The target is a ferredoxin from candidate division MSBL1, or possibly one domain of it. Ferredoxins are small electron carriers that hold iron-sulfur clusters.

Target sequence: MAEVSIDQDTCTGCGTCAALCGDVFEIGSAGKAQLVEEYQGDDPASGTVPDDIGCTQTGADSCPVNAITVE

The binder is a helical, 88-residue minibinder, starting from: SNYLKSPEGRAALLRELYEMIRERYGDELDEDDIVAIIKIIAEAAENLVKYYADEMSDDEIVEMLERIAETLVRIVRRRKREERRRHQ

Here is the predicted structure of the unmutated complex.
């Protein structure tokens, strides 16, 4: 399991993370990146993602403002 | 003033980015790779305009899109090199 967090204040809502890894990331109604509901923890911007989803880091790396952390 | 609000302005920028990527990386990336990159950039441009056109200038949006393009090219080139290694 990988812990994923998104700094929504920093996020521009460009959608590249969702385009590269739609299984994990989506753009919410406020125009900010969030995790798909399945992987959300206590809020939409953080949670845990199974390691067998192969695109999580690629989606995070695509962020032009480095708003996404995968640990 | 803000030409990225129009579909025509966005199309002109995307065409320029497509040609730049093709010229620079056409030996490594095929047309399908470049089209995939441009599609992602197009969606990013639409989102940035939708949510930030009043807060970001055209120049700032273009700079962001150029950073996205550089990152996507790097990702695709890495994947292509990994595929080549597995086939050798």
């Amino acid at each position: 399991m990988a812990e994923v967090s998104i700094d929504q204040d920093t996020c521009t809502g460009c959608g590249t993370c969702a385009a590269l890894c739609g299984d994990v990331f989506e753009i919410g109604s406020a125009g900010k990146a969030q995790l798909v509901e399945e992987y959300q923890g206590d809020d939409p911007a953080s949670g845990t993602v199974p390691d067998d989803i192969g695109c999580t880091q690629t989606g995070a790396d695509s962020c032009p403002v480095n708003a996404i952390t995968v640990e | 003033s803000n030409y990225l609000k129009s579909p025509e302005g966005r199309a002109a920028l995307l065409r320029e980015l497509y040609e730049m990527i093709r010229e620079r990386y056409g030996d490594e990336l095929d047309e399908d790779d470049i089209v995939a990159i441009i599609k992602i950039i197009a969606e990013a441009a639409e989102n940035l305009v939708k949510y930030y056109a009043d807060e970001m200038s055209d120049d700032e949006i273009v700079e962001m899109l150029e950073r996205i393009a550089e990152t996507l090219v790097r990702i695709v080139r890495r994947r292509k090199r990994e595929e080549r290694r597995r086939h050798q």

The target's site spans the loops at Cys11 to Gly15 and Cys63 to Val65, with neighbouring helices and strands. All structures and binding verdicts here are computed, and none has been checked by experiment. Each variant carries one new binder mutation and faces the incumbent, the best design so far.

Problem: What does p.Arg79Glu, a charge reversal in helix 3, do?

Solution: The starting design has no reliable placement on the target, so Arg79 has no known partners. The variant comes out ahead in the prediction and becomes the incumbent. Glu79 only grazes the target's Thr58, too little to explain the gain.

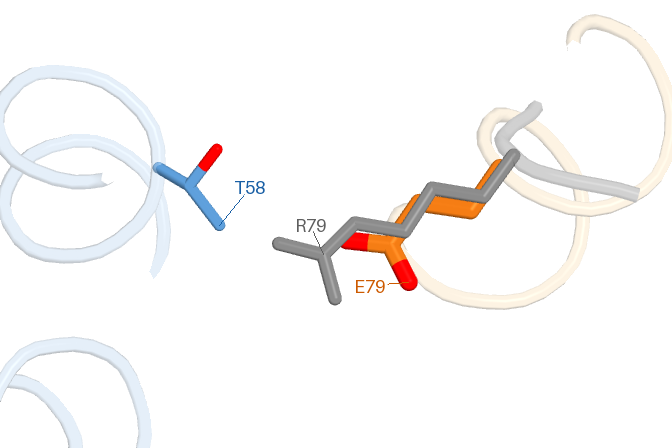
p.Arg79Glu near Thr58, with the old side chain gray, the new one orange and target residues blue. Throughout, dashed lines are the polar contacts of just the one model drawn; the description keeps to bonds found in a majority of the models.

Problem: How does the larger side chain of p.Ala44Ile fare in helix 2?

Solution: Ala44 rests against the target's Cys14. The variant underperforms in silico, and its position on the target becomes uncertain. A methyl group probably fills the available space, leaving no room for branched isoleucine.

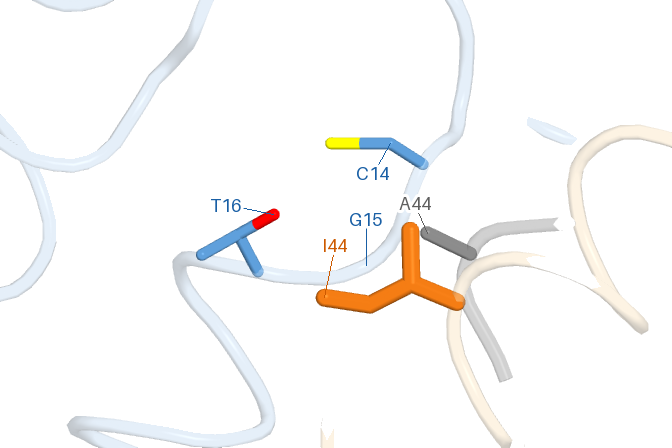
p.Ala44Ile beside the target's Cys14, Gly15 and Thr16.

Problem: What follows from removing a helix 3 charge with p.Arg78Val?

Solution: Arg78 forms a salt bridge with the target's Asp61. By the model, the variant is less likely to bind. No dependable pose remains, plausibly because short, neutral valine cannot pair with the carboxylate.

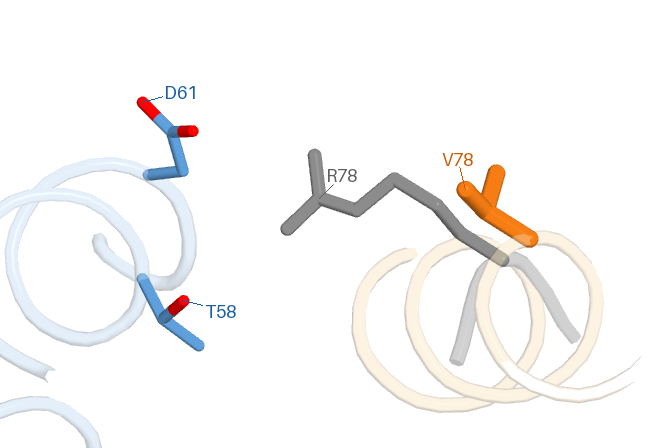
p.Arg78Val with the target's Thr58 and Asp61.

Problem: How does p.Ile68Lys affect helix 3?

Solution: Ile68 nestles among the target's Cys14, Thr16 and Pro64. The variant falls far behind in the prediction and has no clear docking position. Lysine would probably bury a charge in a largely nonpolar spot, giving up water without gaining a partner.

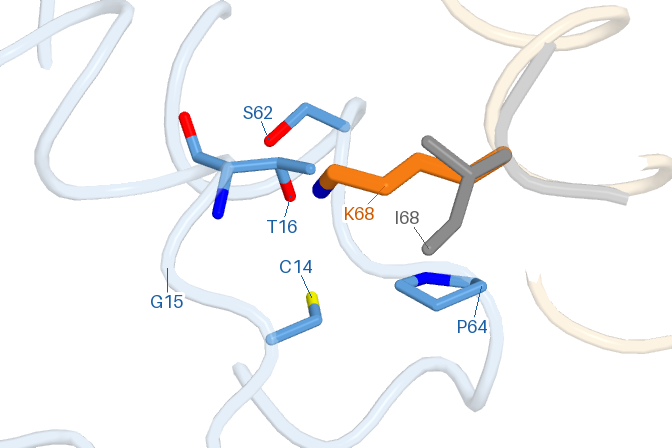
p.Ile68Lys, overlaid on the earlier design's pose, near the target's Cys14, Thr16 and Pro64.

Problem: Does the methyl group removed by p.Ile75Val matter?

Solution: Ile75, in helix 3, leans on the target's Ser62. The prediction is about level, so the incumbent stays. Val75 touches Asp61 and Ser62, and the binder's Leu72 picks up Thr16, while its Asn47 loses packing with Cys14 and its Ile68 with Thr16. These shifts may cancel out.

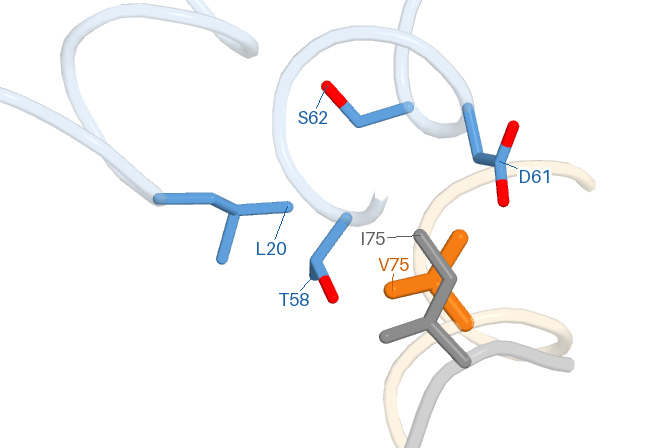
p.Ile75Val near the target's Asp61 and Ser62.

Problem: What happens when p.Asn47Tyr puts a ring in helix 2?

Solution: Asn47 hydrogen-bonds to the backbone of the target's Gly13 and Cys14 and lies against Cys14. The variant is much less likely to bind, by the model, and finds no convincing pose. Tyrosine presumably cannot reproduce the compact amide's bonds to the loop.

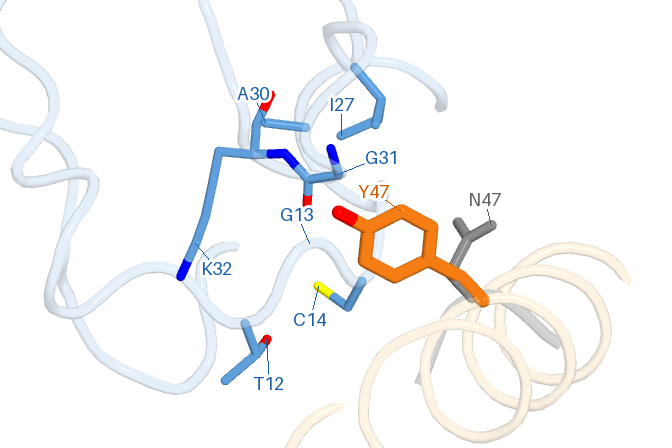
p.Asn47Tyr, overlaid on the earlier design's pose, by the target's Thr12, Gly13 and Cys14.

Problem: What does p.His87Arg do at the tip of helix 3?

Solution: His87 has no lasting contact with the target. The variant performs about the same in silico and is not kept. Arg87 also finds no partner, so its charge is probably too distant to matter.

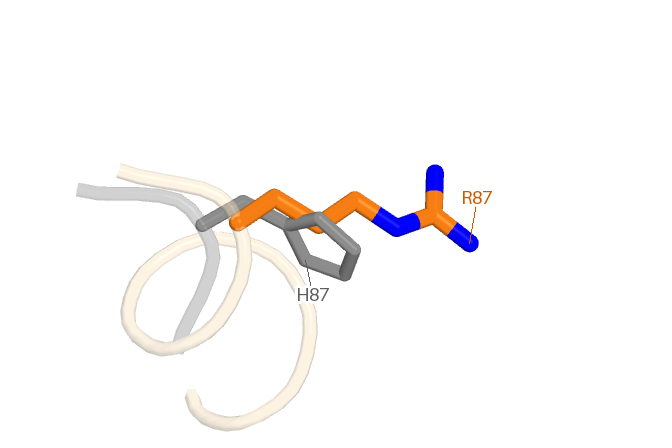
p.His87Arg, with no target residue close enough to draw.

Problem: How does p.Tyr52Gln, from ring to amide, play out in helix 2?

Solution: Tyr52 hydrogen-bonds to the target's Lys32 and Cys11 backbone, and sits against Thr12. The variant comes out far ahead in the prediction and takes over as incumbent. Gln52 still presses on Thr12 and now bonds to its backbone, while the binder's Leu48 gains contact with Cys14. The slim, flexible side chain may let the helix settle better against the loop.

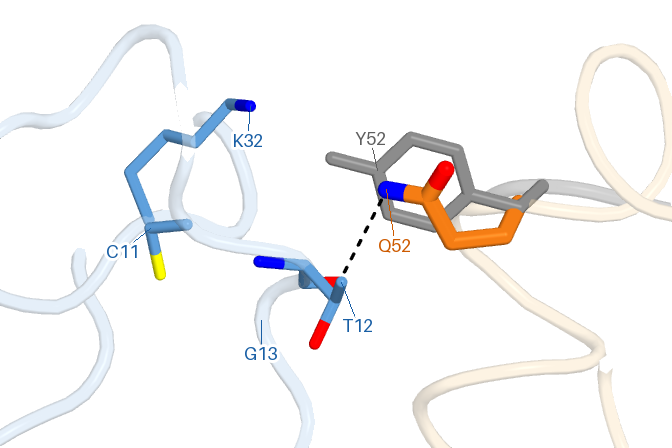
p.Tyr52Gln with the target's Cys11, Thr12 and Lys32.

Problem: Does the branching changed by p.Leu72Ile make a difference?

Solution: Leu72, in helix 3, meets the target's Leu20. The variant is about as likely to bind, by the model, and the incumbent holds. Ile72 keeps that contact, suggesting either isomer suits this hydrophobic partner.

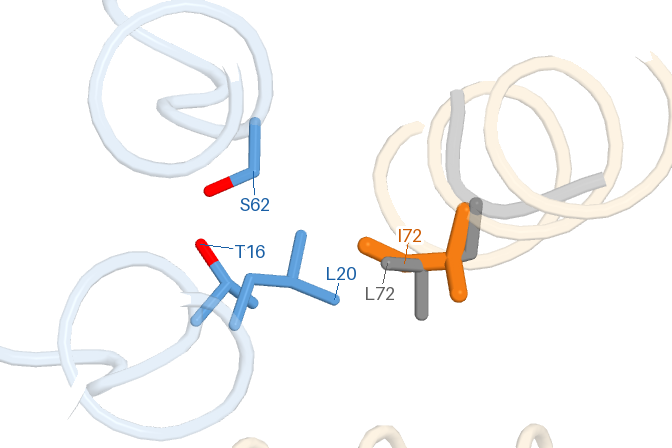
p.Leu72Ile near the target's Thr16, Leu20 and Ser62.

Problem: What comes of trimming a helix 3 side chain with p.Thr71Ser?

Solution: Thr71 rests on the target's Ser62. The two designs roughly tie in the prediction, so threonine stays. Ser71 merely brushes Asp61 and Ser62, while the binder's Ile75 gains Asp61, perhaps offsetting the lighter touch.

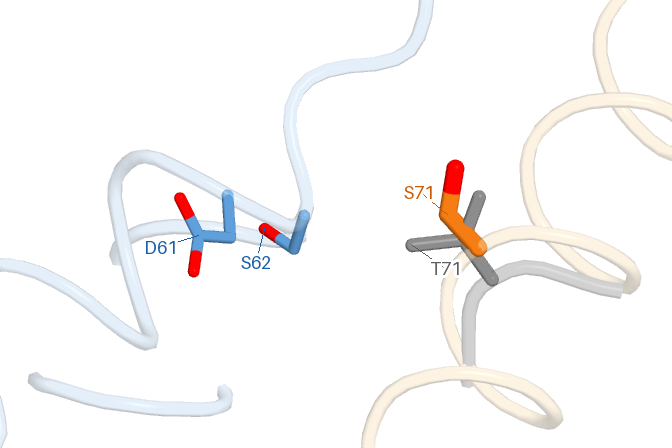
p.Thr71Ser beside the target's Asp61 and Ser62.

Problem: How does hydrophobic p.Asn47Ile compare with the amide?

Solution: In this incumbent, Asn47 lies on the target's Cys14 and hydrogen-bonds to its backbone. The variant underperforms badly in silico, with no settled placement. Isoleucine's side chain cannot hydrogen-bond, which likely leaves a polar backbone group unsatisfied.

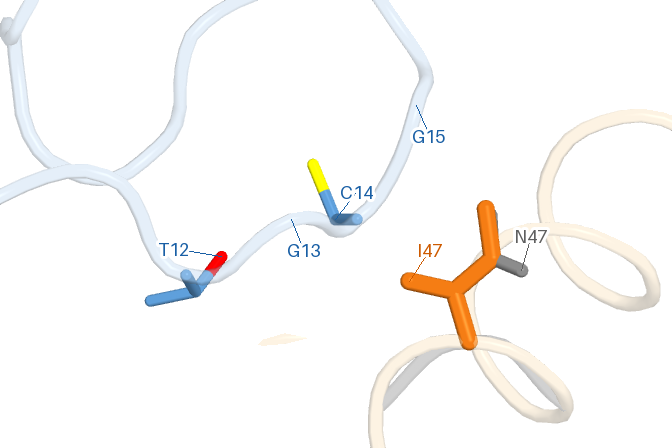
p.Asn47Ile, overlaid on the earlier design's pose, along the target's Thr12 to Gly15.

Problem: How does p.Ile68Lys behave with Gln52 now in the binder?

Solution: Ile68 still contacts the target's Cys14, Thr16 and Pro64. By the model, binding is again far less likely. The pose is once more unresolved, suggesting that the gain on helix 2 cannot pay for a buried charge here.

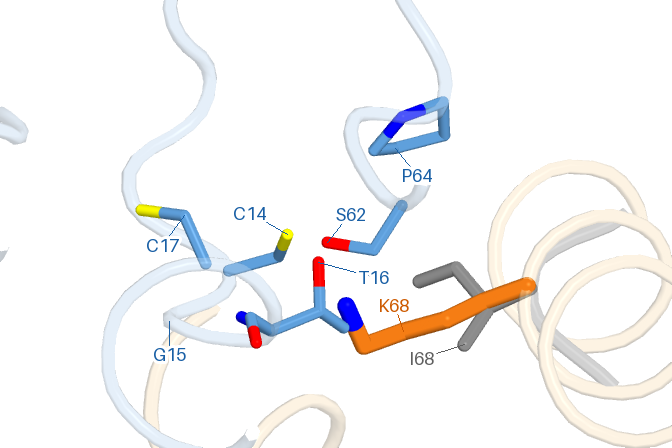
p.Ile68Lys, overlaid on the earlier design's pose, among the target's Cys14, Thr16, Ser62 and Pro64.

Problem: What does p.Gln52His, another polar option, bring?

Solution: Gln52 both packs against the target's Thr12 and bonds to its backbone. The variant lands far behind in the prediction. His52 keeps the hydrogen bond but loses the packing. Given the result with tyrosine, a rigid ring seems to fit less well than glutamine.

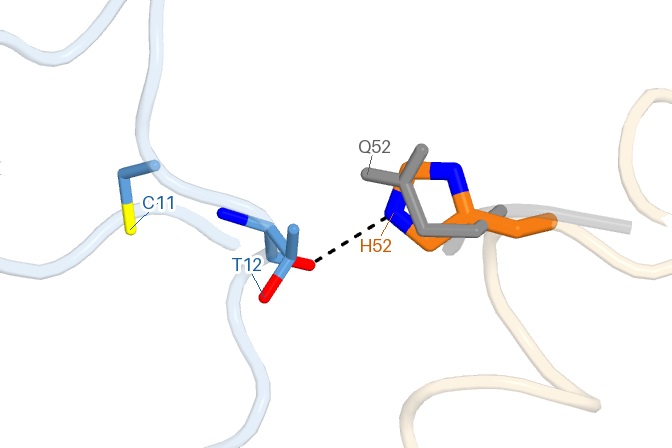
p.Gln52His next to the target's Cys11 and Thr12.

Problem: What is the effect of trading a hydroxyl for hydrocarbon with p.Thr71Ile?

Solution: Thr71 touches the target's Ser62. The variant outperforms the incumbent in silico and replaces it. Ile71 keeps Ser62 and reaches Pro64, and the binder's Ile75 adds Asp61. That Asp61 contact also appeared with Ser71, to no net benefit, so covering the nonpolar proline ring is the likelier cause.

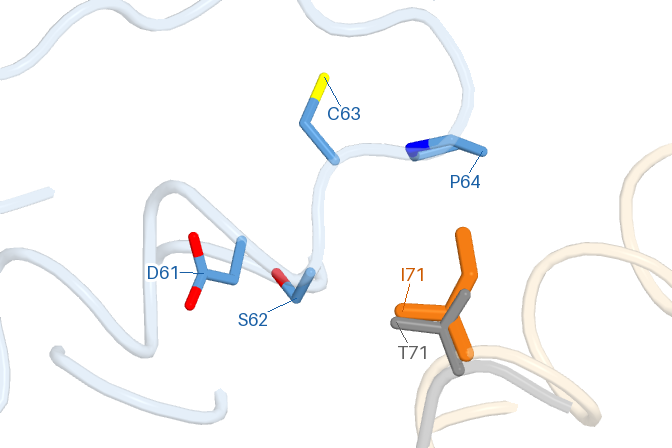
p.Thr71Ile along the target's Asp61 to Pro64.

Problem: What does dropping a negative charge with p.Glu63Ala do?

Solution: Glu63, in helix 3, has no regular target partner. The prediction hardly moves, and the mutation is left out. Ala63 has no partner either, so the position probably lies outside the interface.

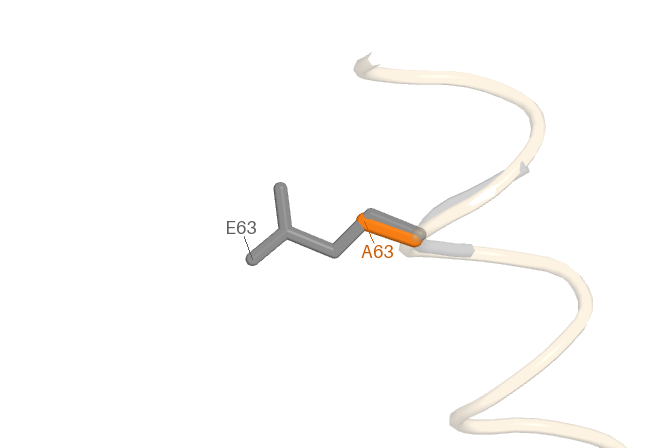
p.Glu63Ala, with no target residue near enough to show.

Problem: And the same swap in helix 1, p.Glu8Ala?

Solution: Glu8 makes no persistent target contact. In silico it is a draw, and the incumbent stands. Ala8 likewise stays clear of the target, which probably explains the indifference.

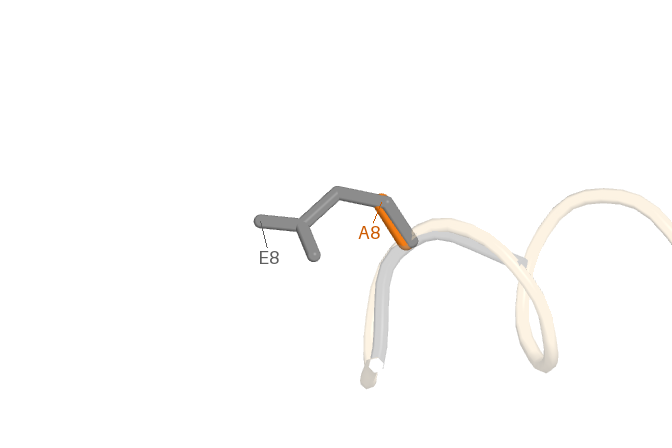
p.Glu8Ala, with no target residue within drawing range.

Problem: How does the large ring of p.Leu72Trp sit in helix 3?

Solution: Leu72 lies against the target's Leu20. The variant is far less likely to bind, by the model. Trp72 touches Thr16 as well as Leu20, but the binder's Ile40 loses Thr16 and Ala19, and its Ile75 loses Asp61. The bulky ring seems to prop its neighbours off the surface.

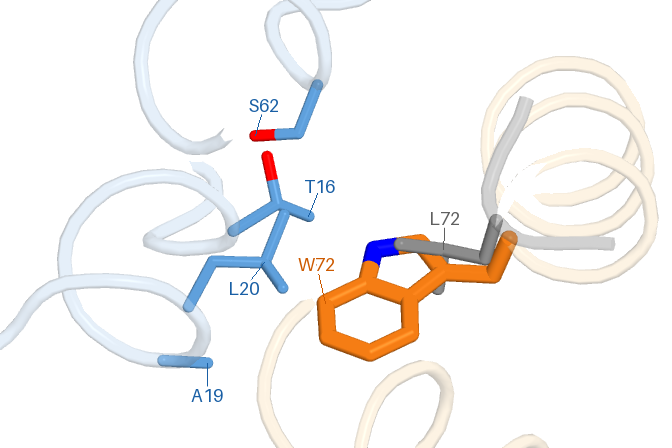
p.Leu72Trp amid the target's Thr16, Ala19, Leu20 and Ser62.

Problem: What about p.Asn47Leu, which roughly keeps asparagine's shape?

Solution: Asn47 retains its packing and backbone hydrogen bond with the target's Cys14. In the prediction the variant comes out far behind, without a trustworthy pose. Since the shapes are similar, the missing amide is the likely cause.

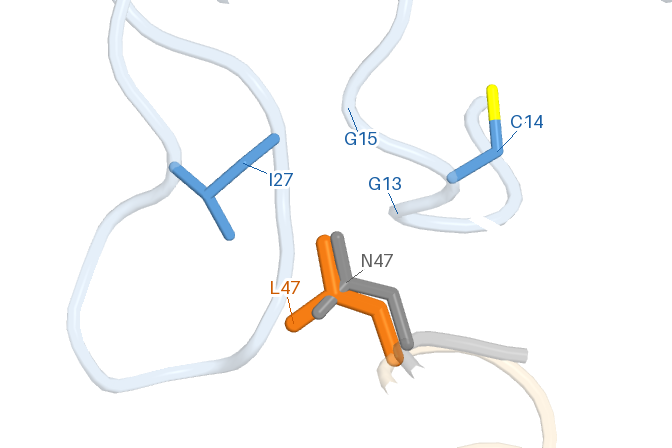
p.Asn47Leu, overlaid on the earlier design's pose, near the target's Gly13, Cys14 and Gly15.

Problem: What if p.Asn47Gly removes the side chain altogether?

Solution: Asn47 is bonded to and resting on the target's Cys14. The variant underperforms in silico, though less severely than the other replacements here. Gly47 only skims Gly13. It forfeits the hydrogen bond but perhaps avoids crowding the loop.

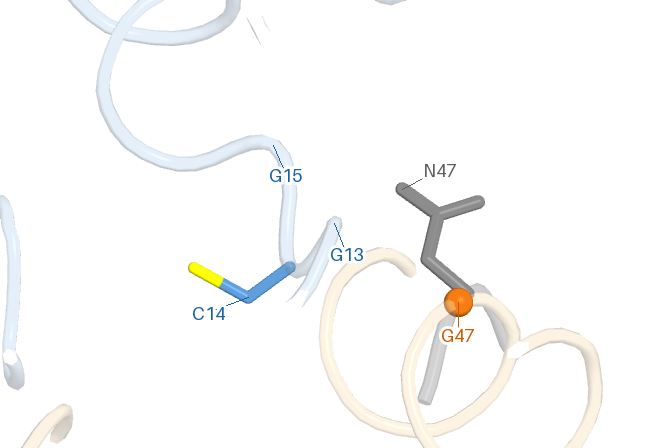
p.Asn47Gly facing the target's Gly13, Cys14 and Gly15.

The best design overall carries p.Tyr52Gln, p.Thr71Ile and p.Arg79Glu. It comes out far ahead of the start in the prediction, with a confidently modelled interface.

Final sequence: SNYLKSPEGRAALLRELYEMIRERYGDELDEDDIVAIIKIIAEAAENLVKYQADEMSDDEIVEMLERIAEILVRIVRREKREERRRHQ

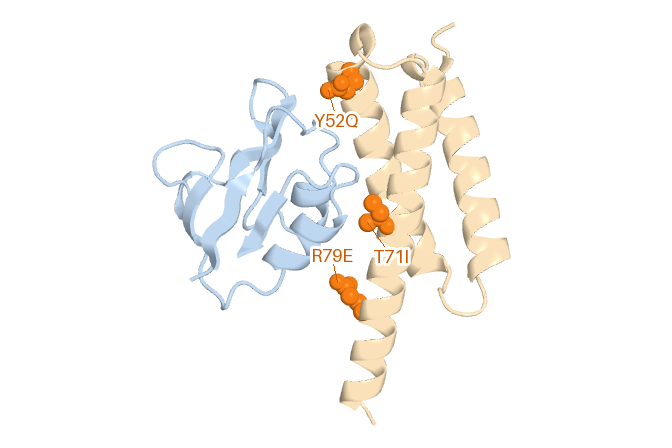
The final complex, with the target pale blue, the binder pale orange and side chains that differ from the start as orange spheres.

Along the target's Thr12 to Cys14 loop, the predictions favor amides that bond to the backbone, at binder positions 47 and 52, and a small residue at 44. On helix 3 they favor medium-sized hydrophobic side chains: Ile68 against Cys14, Thr16 and Pro64, Ile71 against Ser62 and Pro64, leucine or isoleucine at 72 against Leu20, and isoleucine or valine at 75. They also favor Arg78 paired with Asp61 and, for unclear reasons, glutamate at 79.

The binder's Ile40, Leu48, Tyr51, Met64 and Arg67 complete the modelled interface, though none was varied. The changes the predictions disfavor are lysine at 68, added bulk at 44 or 72, rings at 52, loss of the charge at 78, and every replacement tried for Asn47.